# Designing a Minibinder for a DUF4397 Domain-Containing Protein

Target, a DUF4397 domain-containing protein from Peptostreptococcaceae: MRKFDNKYSLVRFLHAVPGIMPVDIYLNGSLLFNRVFFTQFSPYIYIPEGAYELTVFYTRTKENPILRQTIRIRNGELATLSMTGNYYDIKALIIPEDKNGISGDNSKMRVVHLSPNLPELNILSYDLTLFSNVRFREVTDYIELPSNFYKINIELSQNNRLLRSNRIAINPSQIYTLYIIGNFPSFQIFQSMDGVSFLTPVIRQN

Starting binder: DEIREEVEELIEQFELSKRFLKNLFRERIKRGEYDEEEAEELLKLWDRFFDRYLRPYIYFRYFQRRIRR

Backbone model:
């Protein structure tokens, strides 16, 4: 029996442009997501590979797109597509995600710097530097860490000035991305699971 | 509460994206790139994926809210 093959990609959207209204997202002129607010993630969807025209409008308008960009969705790709920048310099950033998952109890984590008015950042837990010199629109590599609660500090790379502290929880066998979103001083750290976490069962058996 | 509202919005977005996929498949079937059986199987996969997405999302959001104090 012929089955639908696994040539589909898993993609979600993130609205990371501070200070603007909610948006409607179209691919090839067809509405994909509506009323996406700043800092909000869409769900992941399975979408066929191919080239798409991404068009973004303020909600309930369809006259003057605030972003028009061709994107390529590749076979078997997992990604977060983020609208980034400020209202005068909006770009979509394709953030590729780990496809391999985790075979143990440790987890993976990385950072994506989407705060448009902040320069390079260091991300620490207590005295341990986890990521350094992370630039605006940079996607770091993943690090592996045990499940635990962590205190995350965000510092300016140039002078080690502490800008923000947050506590996060890392659950076993999960893949997370921390998104740094918003303009200083009100930016925040948003922890989200990567798409592979929804493909692999997370149920623990005794 | 806030988590329930997030879930309702998530359901709405899943339904909207399902309509998007149906339209995409109609066009590809017209061009001979897919058949109706393949499209039906993907839409079933979409429904199963939603069920698996929702439970871990709720657990994750609930746990986050408890630690933000």
């Amino acid at each position: 029996m012929r089955k639908f093959d696994n040539k589909y990609s898993l993609v979600r959207f993130l609205h990371a442009v501070p200070g603007i209204m909610p948006v409607d997202i179209y691919l090839n002129g067809s509405l994909l997501f509506n009323r996406v607010f700043f800092t909000q993630f869409s769900p992941y969807i399975y979408i066929p590979e191919g080239a798409y025209e991404l068009t973004v409008f303020y909600t309930r308008t369809k006259e003057n797109p605030i972003l028009r960009q061709t994107i390529r969705i590749r076979n078997g790709e997992l990604a977060t597509l983020s609208m980034t920048g400020n209202y005068y310099d909006i770009k979509a950033l394709i953030i590729p995600e780990d496809k391999n998952g985790i075979s143990g109890d440790n987890s993976k984590m990385r950072v994506v710097h989407l705060s448009p008015n902040l320069p390079e950042l260091n991300i620490l837990s207590y005295d341990l530097t986890l990521f350094s010199n992370v630039r605006f629109r940079e996607v770091t590599d993943y690090i592996e860490l045990p499940s635990n609660f962590y205190k995350i500090n965000i510092e300016l790379s140039q002078n080690n000035r502490l800008l923000r502290s947050n506590r996060i929880a890392i659950n076993p066998s999960q893949i997370y991305t921390l998104y740094i979103i918003g303009n200083f001083p009100s930016f925040q750290i948003f922890q989200s699971m990567d798409g592979v976490s929804f493909l692999t069962p997370v149920i623990r058996q005794n | 509460d806030e988590i329930r509202e997030e879930v309702e919005e998530l359901i709405e977005q899943f339904e909207l994206s399902k309509r998007f996929l149906k339209n995409l498949f109609r066009e590809r079937i017209k061009r001979g790139e897919y058949d109706e059986e393949e499209a039906e199987e993907l839409l079933k996969l979409w429904d199963r994926f939603f069920d698996r997405y929702l439970r871990p999302y709720i657990y994750f959001r609930y746990f986050q809210r408890r630690i933000r104090r």

Every structure and binding outcome described here was predicted by computation rather than measured.

## 1. Q13N

Q13N, in the binder's first helix, was predicted to be advantageous. Glutamine had lain against target F33 and P43 and hydrogen-bonded to both the backbone and side chain of target N34. Asparagine, one methylene shorter, kept all but the side-chain bond, while binder S17 gained contact with target F33. The shorter amide may have let the helix sit more comfortably against this strand. This design became the incumbent, the best so far and the basis for the next mutation.

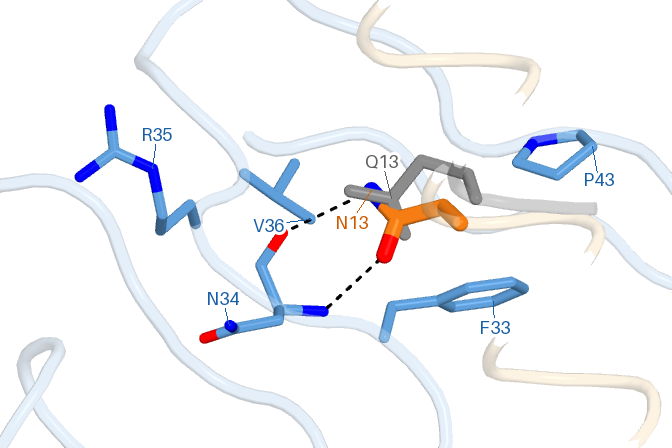
Q13N beside target F33, N34 and P43, with the old side chain in gray, the new one in orange and target residues in blue. Each close-up shows one of several predicted models, with close polar atoms joined by dashes; the text counts only contacts that most of the models share.

## 2. Q64R

With Q64R, in the second helix, predicted binding was much weaker. Glutamine had hydrogen-bonded to the backbone and side chain of target Q191, whereas arginine found no stable partner. An amide both donates and accepts hydrogen bonds, and the longer, donor-only arginine probably could not reproduce that fit. Q64 was retained.

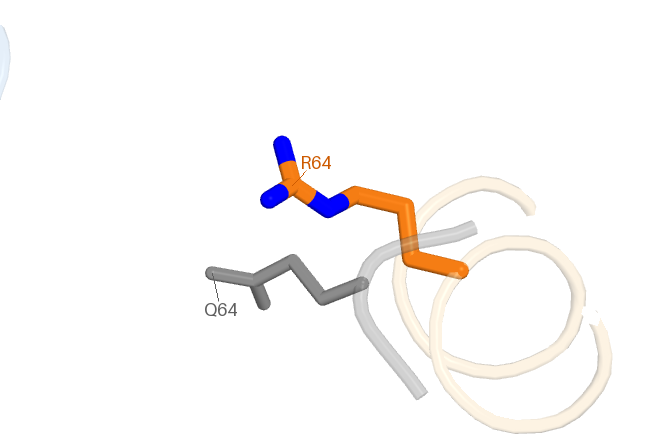
Q64R, with the old binder laid onto the new pose and no target residue close enough to be drawn.

## 3. R68L

R68L, near the end of the second helix, was predicted to be tolerated. Arginine had only grazed target R167, and leucine did the same. Exchanging a positive charge for a hydrophobic group apparently mattered little at this edge of the interface, and the incumbent stood.

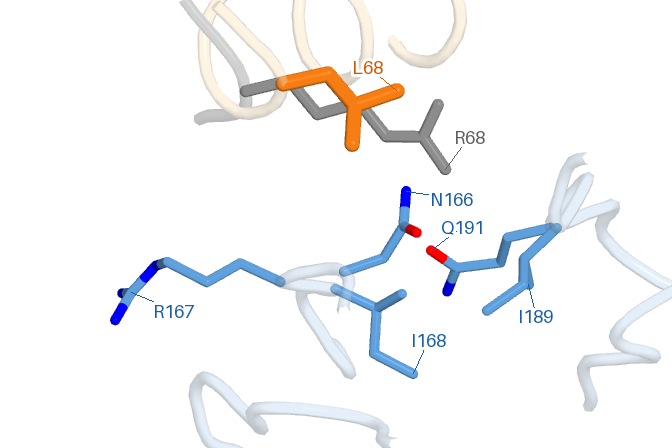
R68L near target R167, I168, I189 and Q191.

## 4. R28W

R28W, late in the first helix, was predicted to be severely damaging. Arginine had brushed target P48, E49 and Y52. Tryptophan rested against P48, while the distant contact between binder F49 and target F198 disappeared. The contacts do not fully explain so large a penalty, although a flexible cation may suit the neighborhood of acidic E49 better than a rigid ring. The mutation was discarded.

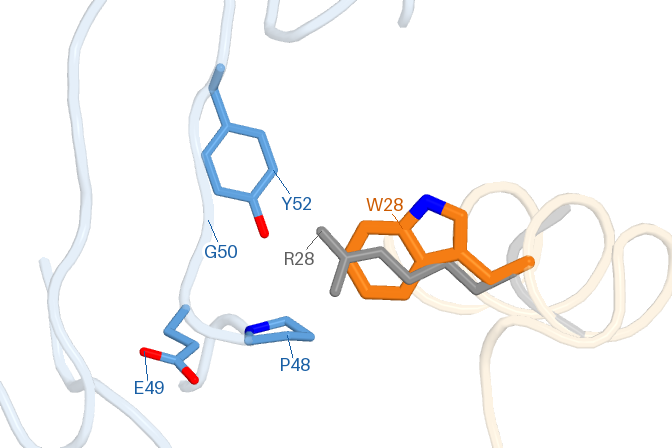
R28W beside target P48, E49 and Y52.

## 5. L45E

Predicted binding fell sharply with L45E in the second helix. Leucine had made only glancing contact with target Y46. Glutamate formed a hydrogen bond to target Y8, but the binder shifted, and its N13 lost the bond to the backbone of target N34. A carboxylate is costly to strip of water, so it may have been a poor match for this aromatic patch despite the new bond. L45 stayed.

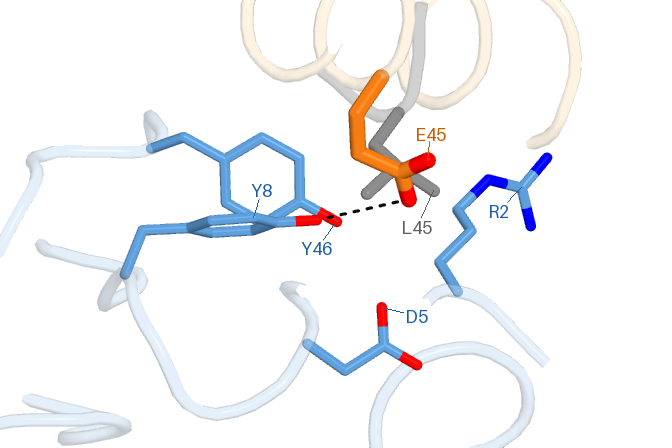
L45E among target R2, D5, Y8 and Y46.

## 6. F60W

F60W, in the second helix, left predicted binding essentially unchanged. Both rings nestled against target Y176, Q191 and M193. The site seemed to have room for a larger aromatic group, but the extra bulk reached no new partner, and the incumbent kept F60.

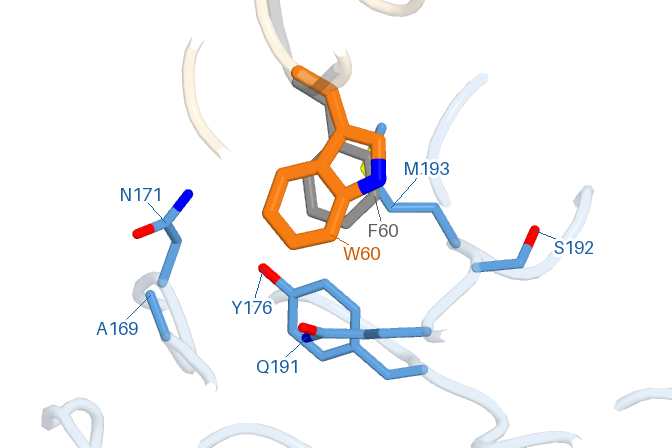
F60W against target Y176, Q191, S192 and M193.

## 7. W46I

W46I, in the second helix, was predicted to be highly damaging. Tryptophan had lain across target I45 and Y46. With isoleucine, the binder could not be placed on the target with confidence, so no new contacts could be assigned. The broad indole probably supplied a surface that a smaller, branched side chain could not replace. W46 was retained.

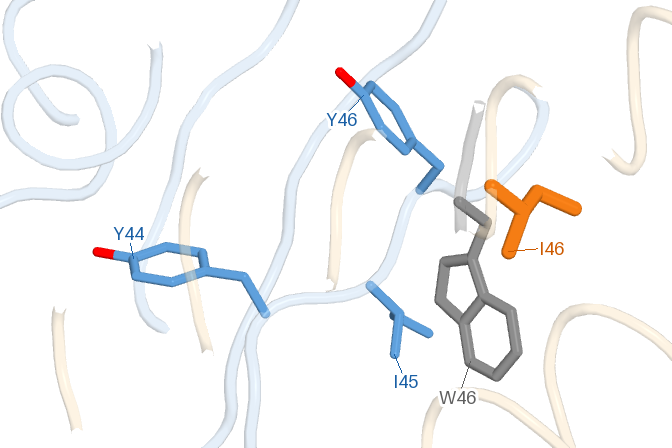
W46I near target Y44, I45 and Y46, with the variant laid onto the earlier design's pose.

## 8. E12R

E12R, in the first helix, gave stronger predicted binding. In the incumbent, glutamate had no persistent target contact. Arginine hydrogen-bonded to the backbone and side chain of target N34 and lay alongside target R35. This brought like charges together, but binder E9 gained a salt bridge to R35 that may have eased the repulsion. The reach and donor groups of arginine plausibly accounted for the gain, and this design became the incumbent.

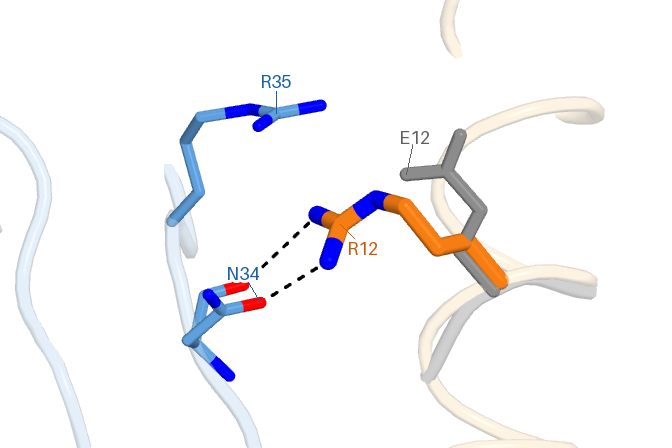
E12R beside target N34 and R35.

## 9. L10Q

L10Q, in the first helix, was predicted to be damaging. Leucine had covered target loop residues S42 and P43. Glutamine still touched S42 and hydrogen-bonded to the backbone of target F41, but it left P43. The pose shifted, and binder N13 and F14 also lost P43. Nonpolar contact with the proline ring appeared to be worth more than the added bond, and L10 was kept.

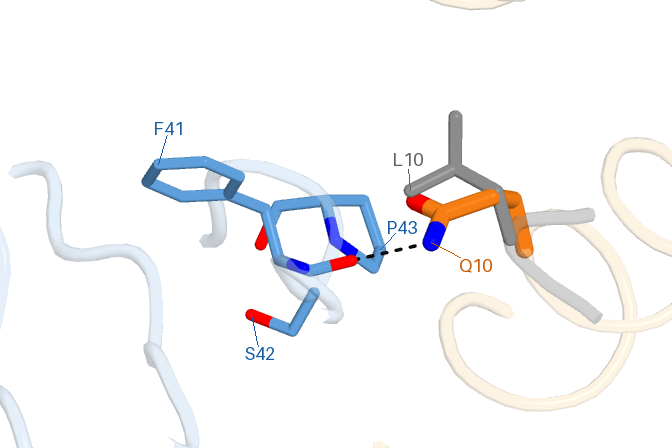
L10Q at target F41, S42 and P43.

## 10. N13R

Predicted binding was far weaker with N13R. Asparagine had touched target F33 and P43 and bonded to the N34 backbone. Arginine kept P43 and hydrogen-bonded to target Q40 and the backbones of N34 and R35, but it lost F33. Meanwhile, binder R12 lost its bond to the N34 backbone, and binder E9 its salt bridge to R35. The long cation probably disrupted its neighbors. With asparagine favored over both glutamine and arginine, the position seemed to suit a compact side chain, and N13 stayed.

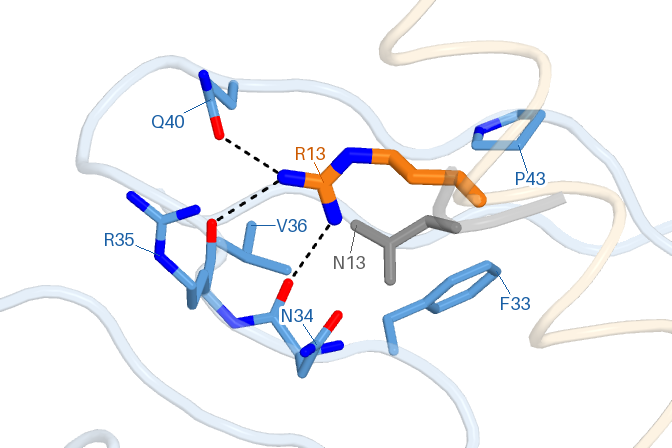
N13R among target F33, N34, R35, Q40 and P43.

## 11. E33Y

E33Y, in the loop between the binder's helices, was predicted to be tolerated. Neither glutamate nor tyrosine made a lasting contact with the target, so the aromatic ring presumably had nothing to engage. The incumbent was unchanged.

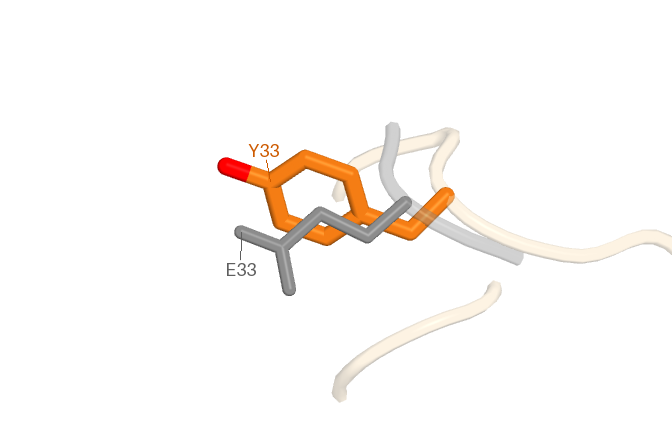
E33Y, with no target residue close enough to be drawn.

## 12. R12Q

R12Q weakened predicted binding. The hydrogen bonds to target N34 and the contact with target R35 vanished, and glutamine held no steady contact in their place. Removing the like-charge pairing evidently did not compensate. Glutamate and glutamine had both failed to engage here, suggesting that the benefit of arginine came from its length and guanidinium group more than from removal of a negative charge. R12 was retained.

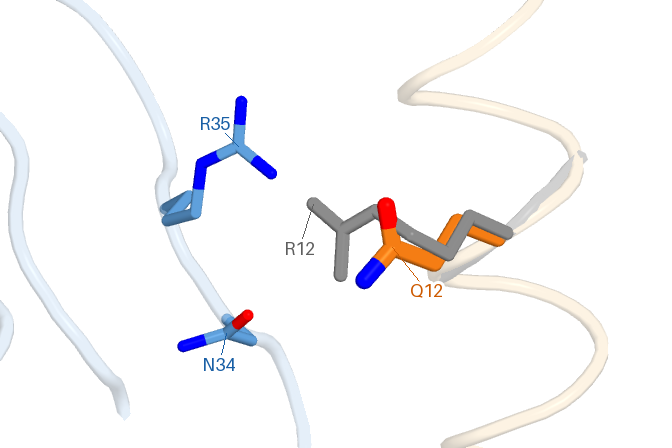
R12Q near target N34 and R35.

## 13. R48K

R48K, in the second helix, made no appreciable difference to predicted binding. The mutation conserved the positive charge, and neither side chain engaged the target consistently in this comparison. The incumbent kept arginine.

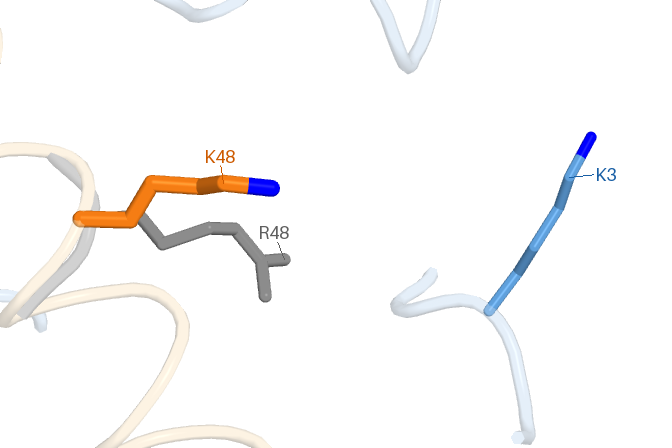
R48K near target K3.

## 14. F14Q

F14Q, in the first helix, was predicted to be tolerated. Glutamine touched target P43 just as phenylalanine had, so an aromatic ring seemed unnecessary. The same replacement residue had lost that proline at binder position 10, showing that neighbors on one patch can have different requirements. F14Q was not carried forward.

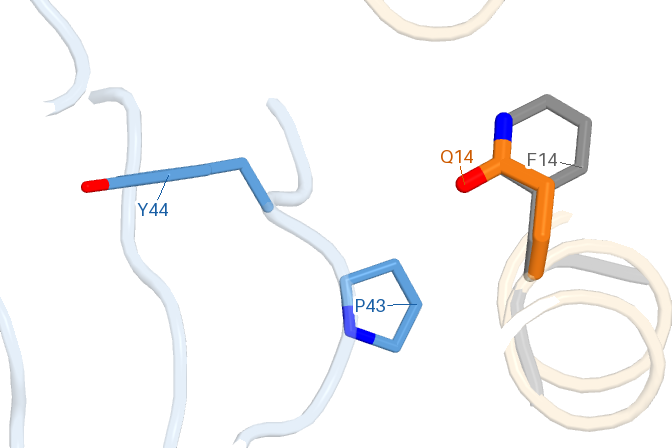
F14Q beside target P43 and Y44.

## 15. S17A

S17A, in the first helix, was predicted to be advantageous. Serine and alanine both sat against target F33. Elsewhere, binder F25 and E41 gained contacts with target Y8 and F4, respectively, while binder F20 and R28 lost those with target I45 and Y52. These exchanges offer no clear explanation. Alanine does favor helices, however, and it may have helped by removing a hydroxyl that had no hydrogen-bond partner on the target. This design became the incumbent.

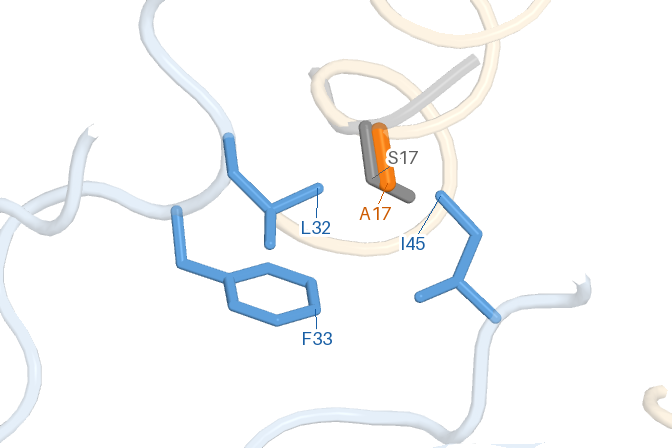
S17A beside target L32, F33 and I45.

## 16. I67L

Predicted binding was about the same with I67L, near the end of the second helix. Isoleucine had touched target I168, and leucine also reached target F149 and R167. The wider contact brought no evident benefit, suggesting that either aliphatic shape sufficed. I67 stayed.

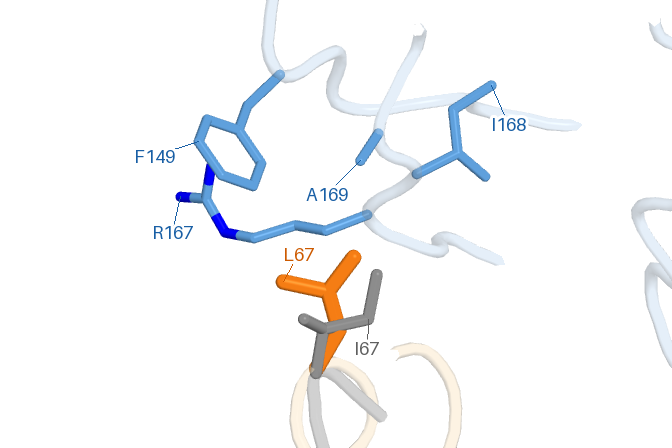
I67L against target F149, R167, I168 and A169.

## 17. E9D

E9D, in the first helix, was predicted to be tolerated. Glutamate had formed a salt bridge with target R35, whereas the shorter aspartate hydrogen-bonded to target Q40. One polar interaction apparently substituted for the other, so the salt bridge did not seem essential. The incumbent kept E9.

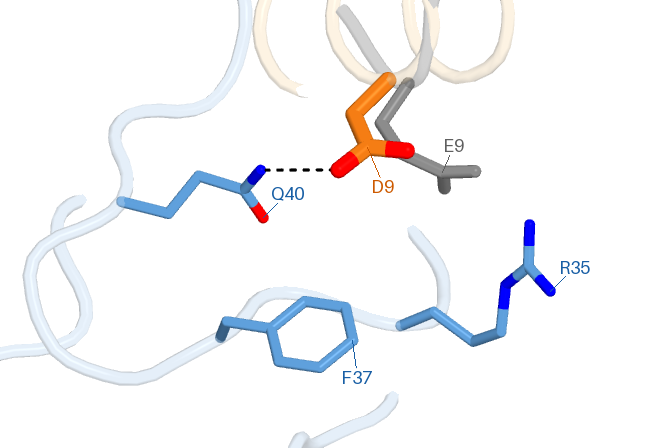
E9D near target R35, F37 and Q40.

## The final design

The best design was Q13N+E12R+S17A. Its predicted binding was much stronger than that of the starting binder, and its interface was modelled with confidence.

Final binder: DEIREEVEELIRNFELAKRFLKNLFRERIKRGEYDEEEAEELLKLWDRFFDRYLRPYIYFRYFQRRIRR

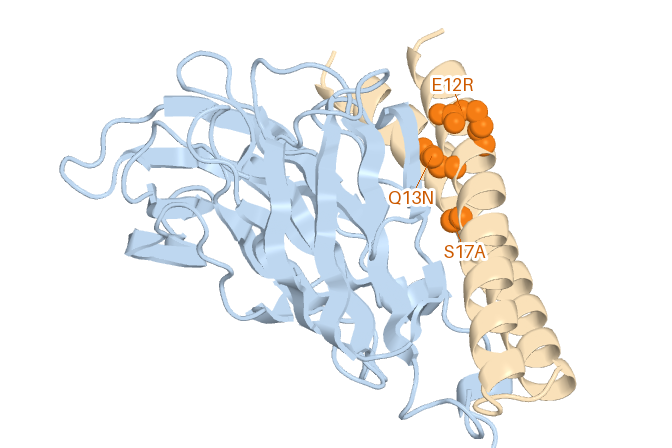
The whole final complex, with the target in pale blue, the binder in pale orange and the side chains that differ from the start as orange spheres.

## What the predictions favor against this target

Along the first helix, the predictions favored a precise fit to target F33, N34 and P43. This meant nonpolar leucine at binder position 10, a long hydrogen-bond donor at 12, a compact amide at 13 and a small nonpolar residue at 17. Binder L16 and F20 extended the hydrophobic contact around target L32, although neither was mutated. At position 28, near target P48, arginine was much preferred to tryptophan.

Along the second helix, the predictions favored nonpolar leucine at 45 and a broad aromatic ring at 46, both against target Y46. Either phenylalanine or tryptophan served at 60, and either isoleucine or leucine at 67, while glutamine at 64 bonded to target Q191. Binder F49, Y53 and P56 met target F198, and binder F63 met target F149, but their requirements went untested. Binder positions 9, 14, 33, 48 and 68 accepted the substitutions tried.

The predictions argued against arginine at 13 or 64, a shorter side chain at 12 or 46, and polar replacements for the leucines at 10 and 45. New hydrogen bonds at positions 10, 13 and 45 all accompanied weaker predicted binding, so an added bond was best judged together with the neighboring contacts that it displaced.